The target is the flagellar biosynthesis protein FlgN from an unclassified Bacillus.

Target sequence: MAPLTDLIDILEKMHEEHQQLLELAKEKREVLISGDTEMLQSLLSREARLLEAVGVLEREREQFVKDYQTSNGLEGTSYTLDELVEHVHQPFLKNRITSAASKLRNVIQELSLANKDNQQLIQTSLSYLHYSIGLFAGKEQTSGYGPNVKKRYSSMLDAKI

Starting binder sequence: MSKKKKIKKKERIIALLEAAQYRPELVEYLAKKLDNKKVSEKTFKRKAEAIDKLMEIFKELEE

Modelled complex:
């Protein structure tokens, strides 16, 4: 059975990665205001790499909690991080896990707010660009990407996760 | 710059902005998993693929 310090390490690494995502979200706001499309492309590439790293860590965290649940005879239930902490009887480790989880949840909340602010800026820019294309095109078909291509991907993008 | 070129340039930026708007939802998906909330891995993967295709369209429209 893997030690609880492995879970603490996973949570602390997740916190570090989310702090970097938060810094990217703050930089993204400035880039959206300035309209620097090449910088925005660079930011999105960096964001994608951080998302992949977070995905790996989340799978590791999930597997750890599942294994811990099994070793404690709690198979067959959905086992949250908070429920795992309730079964930790070593006060020092319990406090460390609780602290790491709290720090992670705090940075995730800050990131969510920063992303929502950026979404409003992006929506305004998208509305302007769609309107502007309408003025140029009249009602004619635009070049290769156009509304037909967007309709295909828009459905996929709007689906709930 | 021709009318067609101006429209293509704006469509290029639209693809980039759409990707920028929706990629944070993938971050939200992982946050929901942390709290053991109901999520769809199938929808996550489809959305990630769509966002990657938007970035390809952005690069293809470069001129």
């Amino acid at each position: 059975m893997a030690p609880l310090t492995d879970l603490i390490d996973i949570l602390e690494k997740m916190h570090e990665e989310h702090q970097q995502l938060l810094e990217l979200a703050k930089e993204k706001r400035e880039v959206l205001i300035s309209g620097d499309t090449e910088m925005l492309q660079s930011l999105l590439s960096r964001e994608a790499r951080l998302l992949e790293a977070v995905g790996v860590l989340e799978r590791e965290r999930e597997q750890f909690v599942k294994d811990y649940q099994t070793s404690n005879g709690l198979e067959g239930t959905s086992y949250t991080l908070d429920e795992l902490v309730e079964h930790v009887h070593q006060p020092f480790l319990k406090n460390r896990i609780t602290s790491a989880a709290s720090k992670l949840r705090n940075v995730i909340q800050e990131l969510s707010l920063a992303n929502k602010d950026n979404q409003q800026l992006i929506q305004t820019s998208l509305s302007y660009l769609h309107y502007s294309i309408g003025l140029f095109a009249g009602k004619e078909q635009t070049s290769g990407y156009g509304p037909n291509v967007k309709k295909r991907y828009s459905s996929m993008l709007d689906a709930k996760i | 710059m021709s009318k067609k070129k101006k429209i293509k340039k704006k469509e290029r930026i639209i693809a980039l902005l759409e990707a920028a708007q929706y990629r944070p939802e993938l971050v939200e998906y992982l946050a929901k998993k942390l709290d053991n909330k109901k999520v769809s891995e199938k929808t996550f993967k489809r959305k990630a693929e769509a966002i990657d295709k938007l970035m390809e369209i952005f690069k293809e429209l470069e001129e």

All structures and binding outcomes here come from computational prediction, not from measurement.

## Mutant 1: positions 33 and 38

Lysine 33 to leucine with lysine 38 to arginine on the binder: probably a large impairment. Lys33 lies against the target's Glu58 and forms a salt bridge with Glu62, which uncharged leucine cannot replace. Arg38, in the binder's loop, finds the target's Ser78 and Glu83, but the pose shifts. The lost charge pair may outweigh these gains, and the starting design remains the current lead.

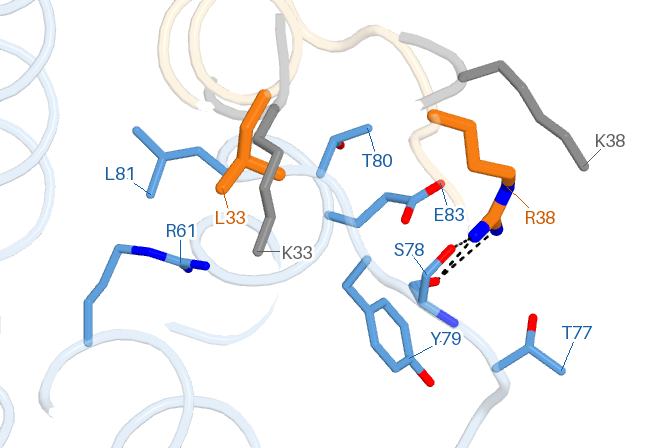
Lysine 33 to leucine and lysine 38 to arginine near the target's Arg61, Ser78 and Glu83, with the old binder laid onto the new pose (old side chains gray, new ones orange, target residues blue). In every panel, a dashed line is a polar contact in that particular model; the text goes by what most predictions agree on, which may be fewer bonds.

## Mutant 2: positions 35 and 51

Introduce aspartate 35 to serine and isoleucine 51 to leucine, and what you get is a steep predicted decline in binding. Asp35 pairs with the target's Arg105, while Ile51, on the binder's second helix, only grazes the target's Leu157. Serine gives up the charge, but the mutant has no reliable placement from which to read a cause.

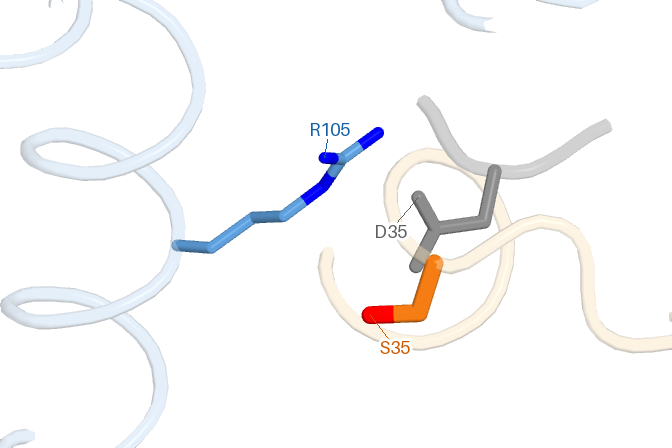
Aspartate 35 to serine beside the target's Arg105.

## Mutant 3: positions 11 and 13

What glutamate 11 to valine and isoleucine 13 to tryptophan do to predicted binding is leave it about as is. Val11 trades contacts with the target's Ser143 and Tyr145 for Tyr153, Met156 and Leu157. Trp13 keeps the target's Thr37 and Leu129 and also reaches Leu40. The pose shifts, however, and the binder's Lys3 and Lys6 leave the target's Phe136, so gains and losses may cancel.

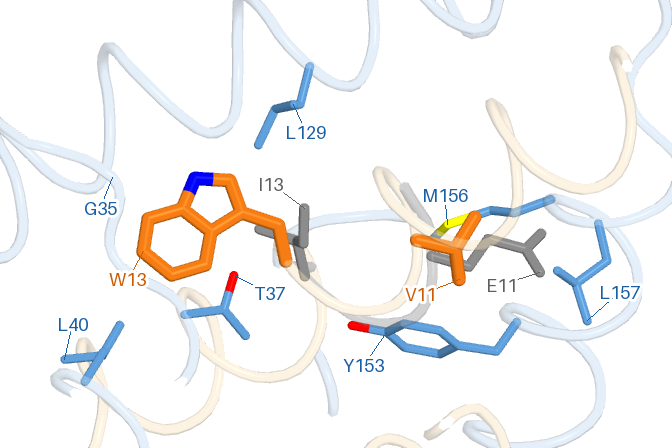
Glutamate 11 to valine and isoleucine 13 to tryptophan among the target's Thr37, Leu129, Tyr153 and Leu157.

## Mutant 4: positions 27 and 54

The mutant with valine 27 to isoleucine and leucine 54 to alanine is expected to bind on par with the current lead. The larger Ile27 exchanges the target's Leu21 for Glu47 and Leu111. Ala54 loses leucine's contacts with the target's Tyr145 and Leu157, suggesting that this second-helix packing is dispensable or compensated.

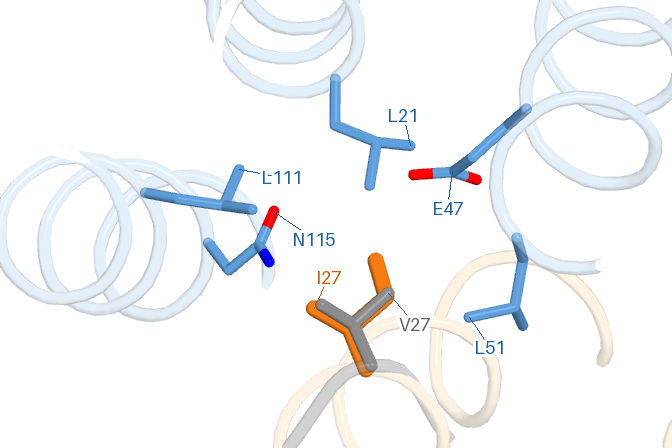
Valine 27 to isoleucine near the target's Leu21, Glu47 and Leu111.

## Mutant 5: positions 17 and 57

Leucine 17 to isoleucine with isoleucine 57 to valine: probably a severe impairment. Leu17 nestles against the target's Ile122, Ser125 and Leu126, and Ile57 against Tyr145 and Tyr153. Isoleucine branches closer to the backbone than leucine, so it may fit poorly despite equal size. No dependable complex emerges to show which substitution matters.

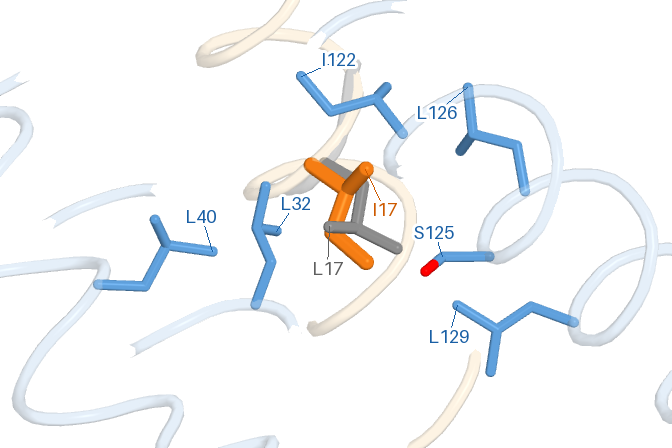
Leucine 17 to isoleucine near the target's Ile122, Ser125 and Leu126.

## Mutant 6: positions 6 and 40

Introduce lysine 6 to aspartate and serine 40 to asparagine, and you get a predicted decline in binding. Lysine's long carbon chain rests on the target's Phe136, a contact the short, charged aspartate does not keep. The binder's loop also loses the backbone hydrogen bond from position 40 to the target's Ile161. Either loss could contribute.

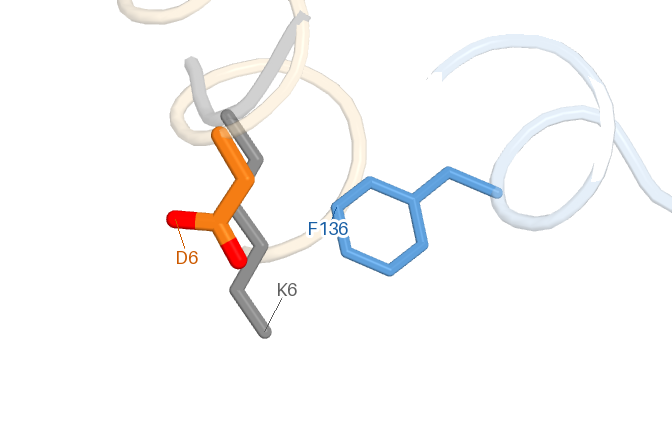
Lysine 6 to aspartate beside the target's Phe136.

## Mutant 7: positions 34 and 40

What leucine 34 to glutamine and serine 40 to methionine do to predicted binding is weaken it sharply. Leu34 sits against the target's Arg61 and Leu104, where a polar amide may be costly to bury. Replacing Ser40 may also disturb the loop's bond to the target's Ile161. With no trustworthy pose, both explanations stay tentative.

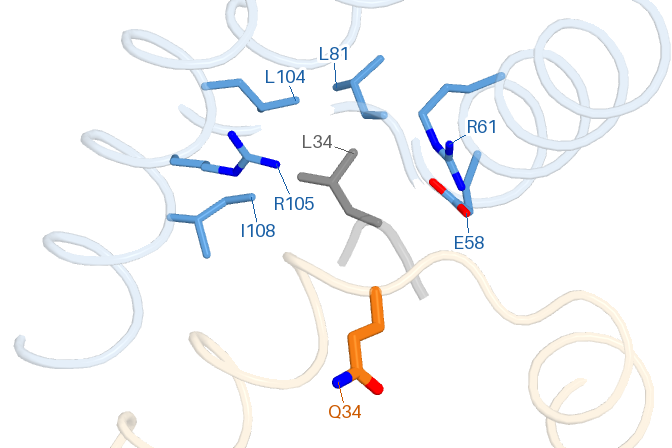
Leucine 34 to glutamine, laid onto the earlier pose near the target's Arg61 and Leu104.

## Mutant 8: positions 23 and 34

The mutant with arginine 23 to glutamine and leucine 34 to phenylalanine is predicted to bind more strongly than the current lead. Arg23 simply lies against the target's Glu47 and Ala48, whereas Gln23 hydrogen bonds to Glu47 and the backbone of Leu44. Phe34 keeps the target's Arg61 and Leu104 and extends to Leu11, Leu81 and Arg105, apparently filling a largely hydrophobic pocket more fully. Either could help, and both carry forward in the new lead.

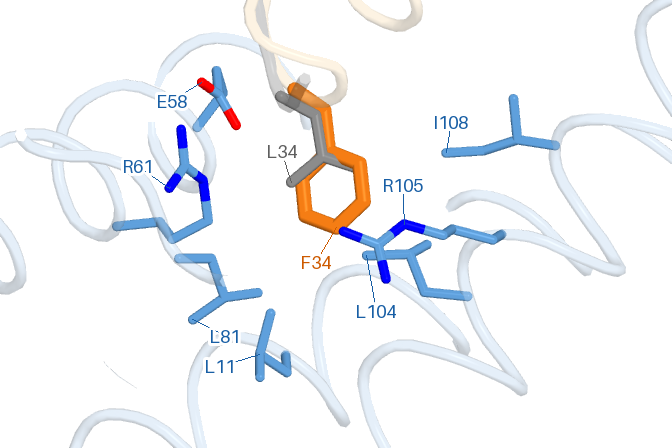
Leucine 34 to phenylalanine among the target's Leu11, Arg61, Leu81, Leu104 and Arg105.

## Mutant 9: positions 21 and 55

Glutamine 21 to leucine with methionine 55 to serine: probably a wash. Leu21 gives up a hydrogen bond to the target's Gln123 but stays against Gln119 and Ile122, and gains a backbone hydrogen bond with Gln119. Ser55 only brushes the target's Gln41, which methionine covers. Neither polar character at 21 nor bulk at 55 looks essential, and the lead is unchanged.

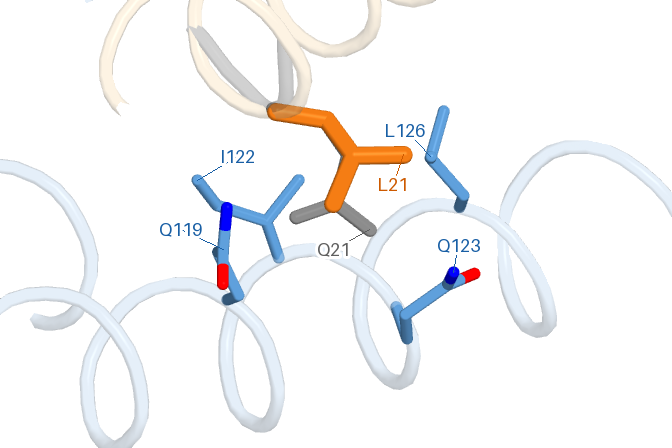
Glutamine 21 to leucine near the target's Gln119, Ile122 and Gln123.

## Mutant 10: positions 17 and 26

Introduce leucine 17 to isoleucine and leucine 26 to asparagine, and you get a steep predicted decline. Ile17 keeps the target's Leu126 but loses Ile122 and Ser125, while polar Asn26 largely lets go of the target's Leu51. Together with mutant 5, this suggests that leucine's shape matters at 17, though neither mutant isolates it.

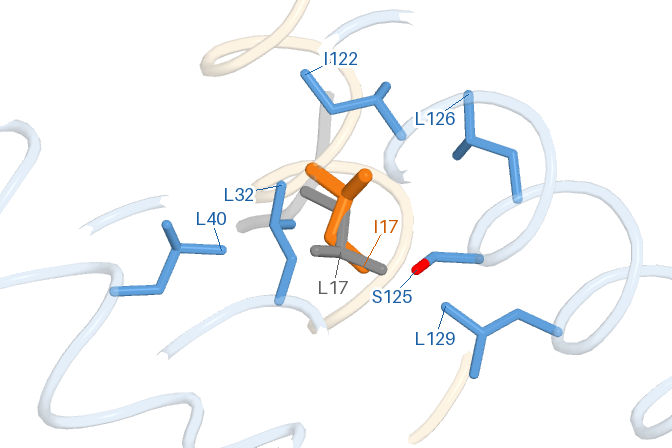
Leucine 17 to isoleucine beside the target's Ile122, Ser125 and Leu126.

## Mutant 11: positions 7 and 58

What isoleucine 7 to lysine and phenylalanine 58 to lysine do to predicted binding is weaken it greatly. Position 7 loses the target's Phe136, and position 58 moves from the target's Gln41 to Ser45. The pose shifts, and the binder's Ala20 and Leu30 lose packing too. Putting charges in place of these hydrophobic side chains plausibly unsettles the wider interface.

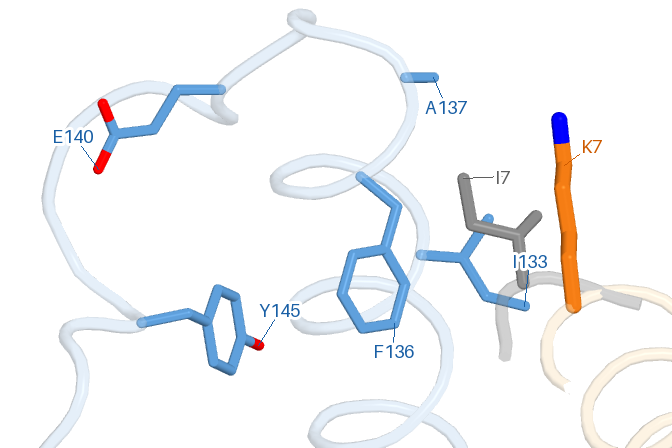
Isoleucine 7 to lysine near the target's Ile133, Phe136 and Ala137.

## Mutant 12: positions 23 and 36

The mutant with glutamine 23 to arginine and asparagine 36 to aspartate is expected to match the current lead in binding. The restored Arg23 keeps the hydrogen bond to the backbone of the target's Leu44 and forms a salt bridge with Glu47. Asp36 touches the target's Thr80 as asparagine does. Either long polar residue seems to serve at 23, and the lead keeps glutamine.

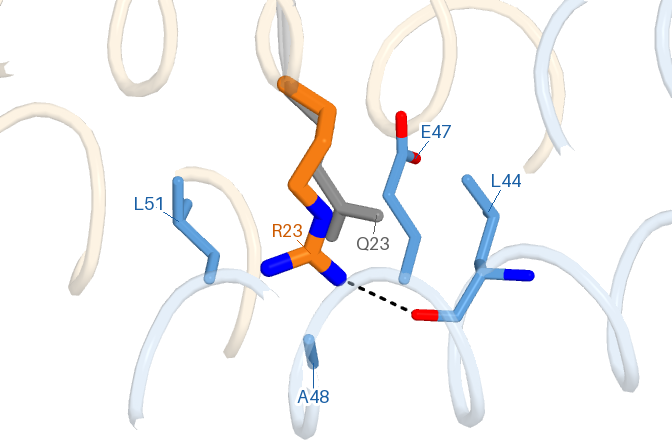
Glutamine 23 to arginine near the target's Leu44, Glu47 and Ala48.

## Mutant 13: positions 4 and 34

Lysine 4 to arginine with phenylalanine 34 to alanine: probably little change. Arg4 adds only a glancing contact with the target's Ser143, while Ala34 abandons the pocket around Leu81 and Leu104. The binder's Val27 and Ala31 gain the target's Leu21 and Ile108, but the contacts do not fully explain this tolerance. Phe34 stays in the lead, though its ring appears not to be essential.

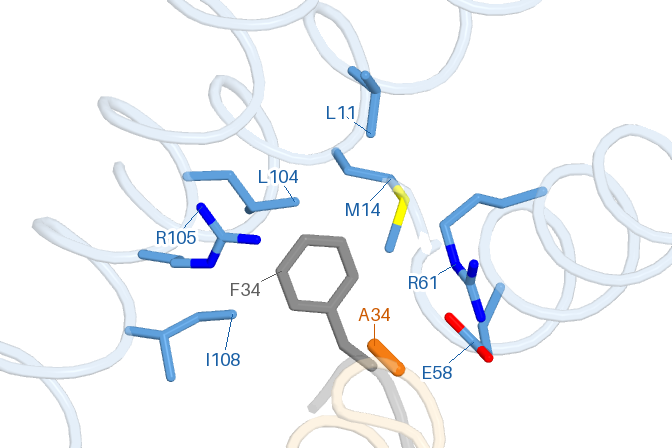
Phenylalanine 34 to alanine near the target's Leu11, Arg61 and Leu104.

## Mutant 14: positions 21 and 35

Introduce glutamine 21 to methionine and aspartate 35 to leucine, and you get a predicted improvement in binding. Flexible Met21 keeps the target's Gln119 and Ile122 and trades the Gln123 hydrogen bond for hydrophobic contact with Leu126. Asp35 by now only skims the target's Arg105, whereas Leu35 lies against it. The pose also shifts, bringing the binder's Leu30 onto the target's Leu51. Added nonpolar packing may explain the gain, and both substitutions enter the new lead.

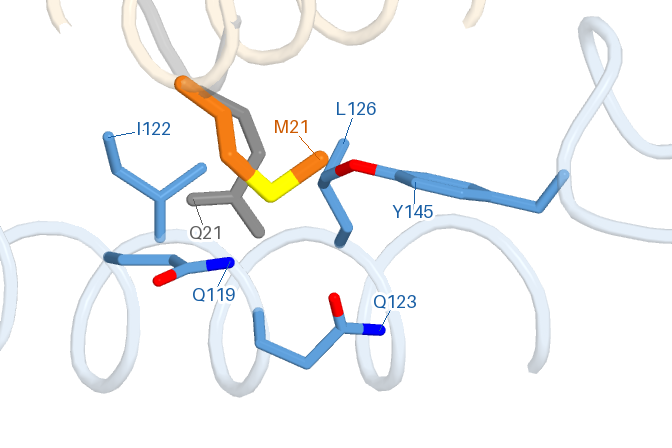
Glutamine 21 to methionine near the target's Gln119, Ile122 and Leu126.

## Mutant 15: positions 16 and 53

What leucine 16 to isoleucine and lysine 53 to glutamate do to predicted binding is weaken it considerably. Ile16 keeps the target's Leu40 and Gln41 but loses Thr37, and in the shifted pose the binder's Lys10 leaves the target's Phe136. Position 53 has no lasting target contact in either form. Altered shape at 16 is thus the likelier cause, although the charge reversal could act indirectly.

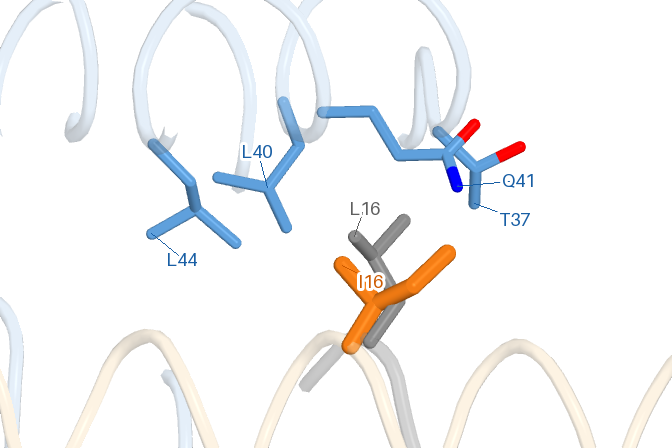
Leucine 16 to isoleucine near the target's Thr37, Leu40 and Gln41.

## Mutant 16: positions 17 and 18

The mutant with leucine 17 to histidine and glutamate 18 to serine is predicted to bind far more weakly than the current lead. Both original residues touch the target's Leu126, and Leu17 also meets Ile122 and Ser125. A polar ring and a shorter neighbor probably cover this greasy patch poorly, but no reliable pose is available to confirm it.

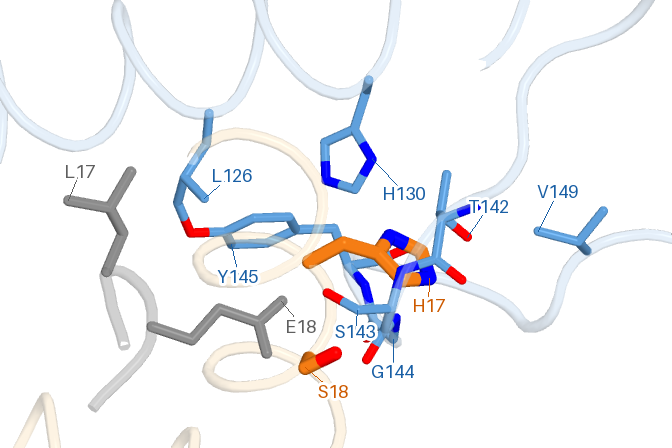
Leucine 17 to histidine and glutamate 18 to serine, laid onto the earlier pose near the target's Leu126 and His130.

## Mutant 17: positions 16 and 34

Leucine 16 to phenylalanine with phenylalanine 34 to leucine: probably a large impairment. The mutant cannot be placed with confidence. Phe34 contacts the target's Arg61, Leu81, Leu104 and Ile108, but leucine occupies that position in the starting design and alanine is tolerated in mutant 13. Suspicion therefore falls on Phe16, which may be too bulky beside the target's Thr37, Leu40 and Gln41.

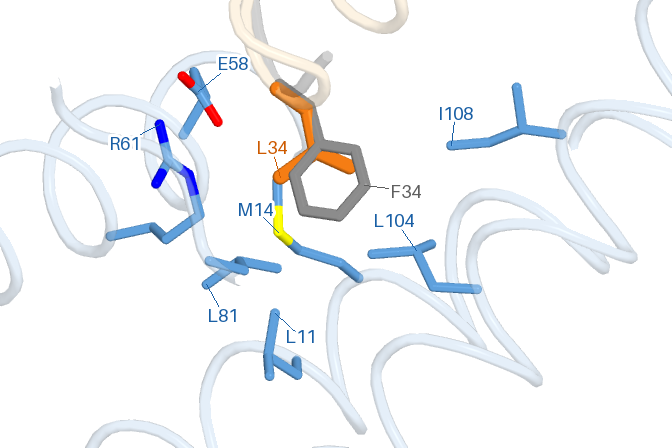
Phenylalanine 34 to leucine among the target's Arg61, Leu81, Leu104 and Ile108.

## What the target favors

The best design overall is mutant 14, which is predicted to bind better than the start. It carries glutamine 21 to methionine, arginine 23 to glutamine, leucine 34 to phenylalanine and aspartate 35 to leucine.

Final binder sequence: MSKKKKIKKKERIIALLEAAMYQPELVEYLAKKFLNKKVSEKTFKRKAEAIDKLMEIFKELEE

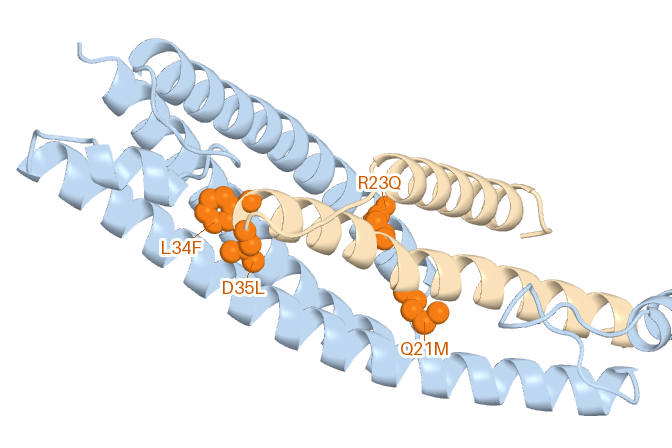
The whole final complex, with the target pale blue, the binder pale orange and side chains that differ from the start as orange spheres.

The predictions favor an interface carried by the binder's first helix, though every substitution comes paired, so individual roles are inferred. Leucine is preferred at 16, against the target's Thr37, Leu40 and Gln41, and at 17, against Ile122, Ser125 and Leu126. The binder's Lys6, Ile7 and Lys10 cover the target's Phe136, and its Leu26 and Leu30 supply hydrophobic contact with the target's Leu51.

Further along the binder, the predictions favor methionine at 21 together with leucine at 35. Position 23 takes a long polar side chain that can bond to the target's Glu47, and lysine at 33 pairs with the target's Glu62. Position 34 suits a nonpolar residue, with phenylalanine reaching well into the pocket. On the second helix, the binder's Leu54 and Met55 appear able to shrink at little cost.

The predictions argue against reshaping Leu16 or Leu17, even to isoleucine. They also discourage putting polar or charged residues at the binder's hydrophobic positions 7, 26, 34 and 58, removing its lysines at 6 and 33, or replacing Ser40 in its loop.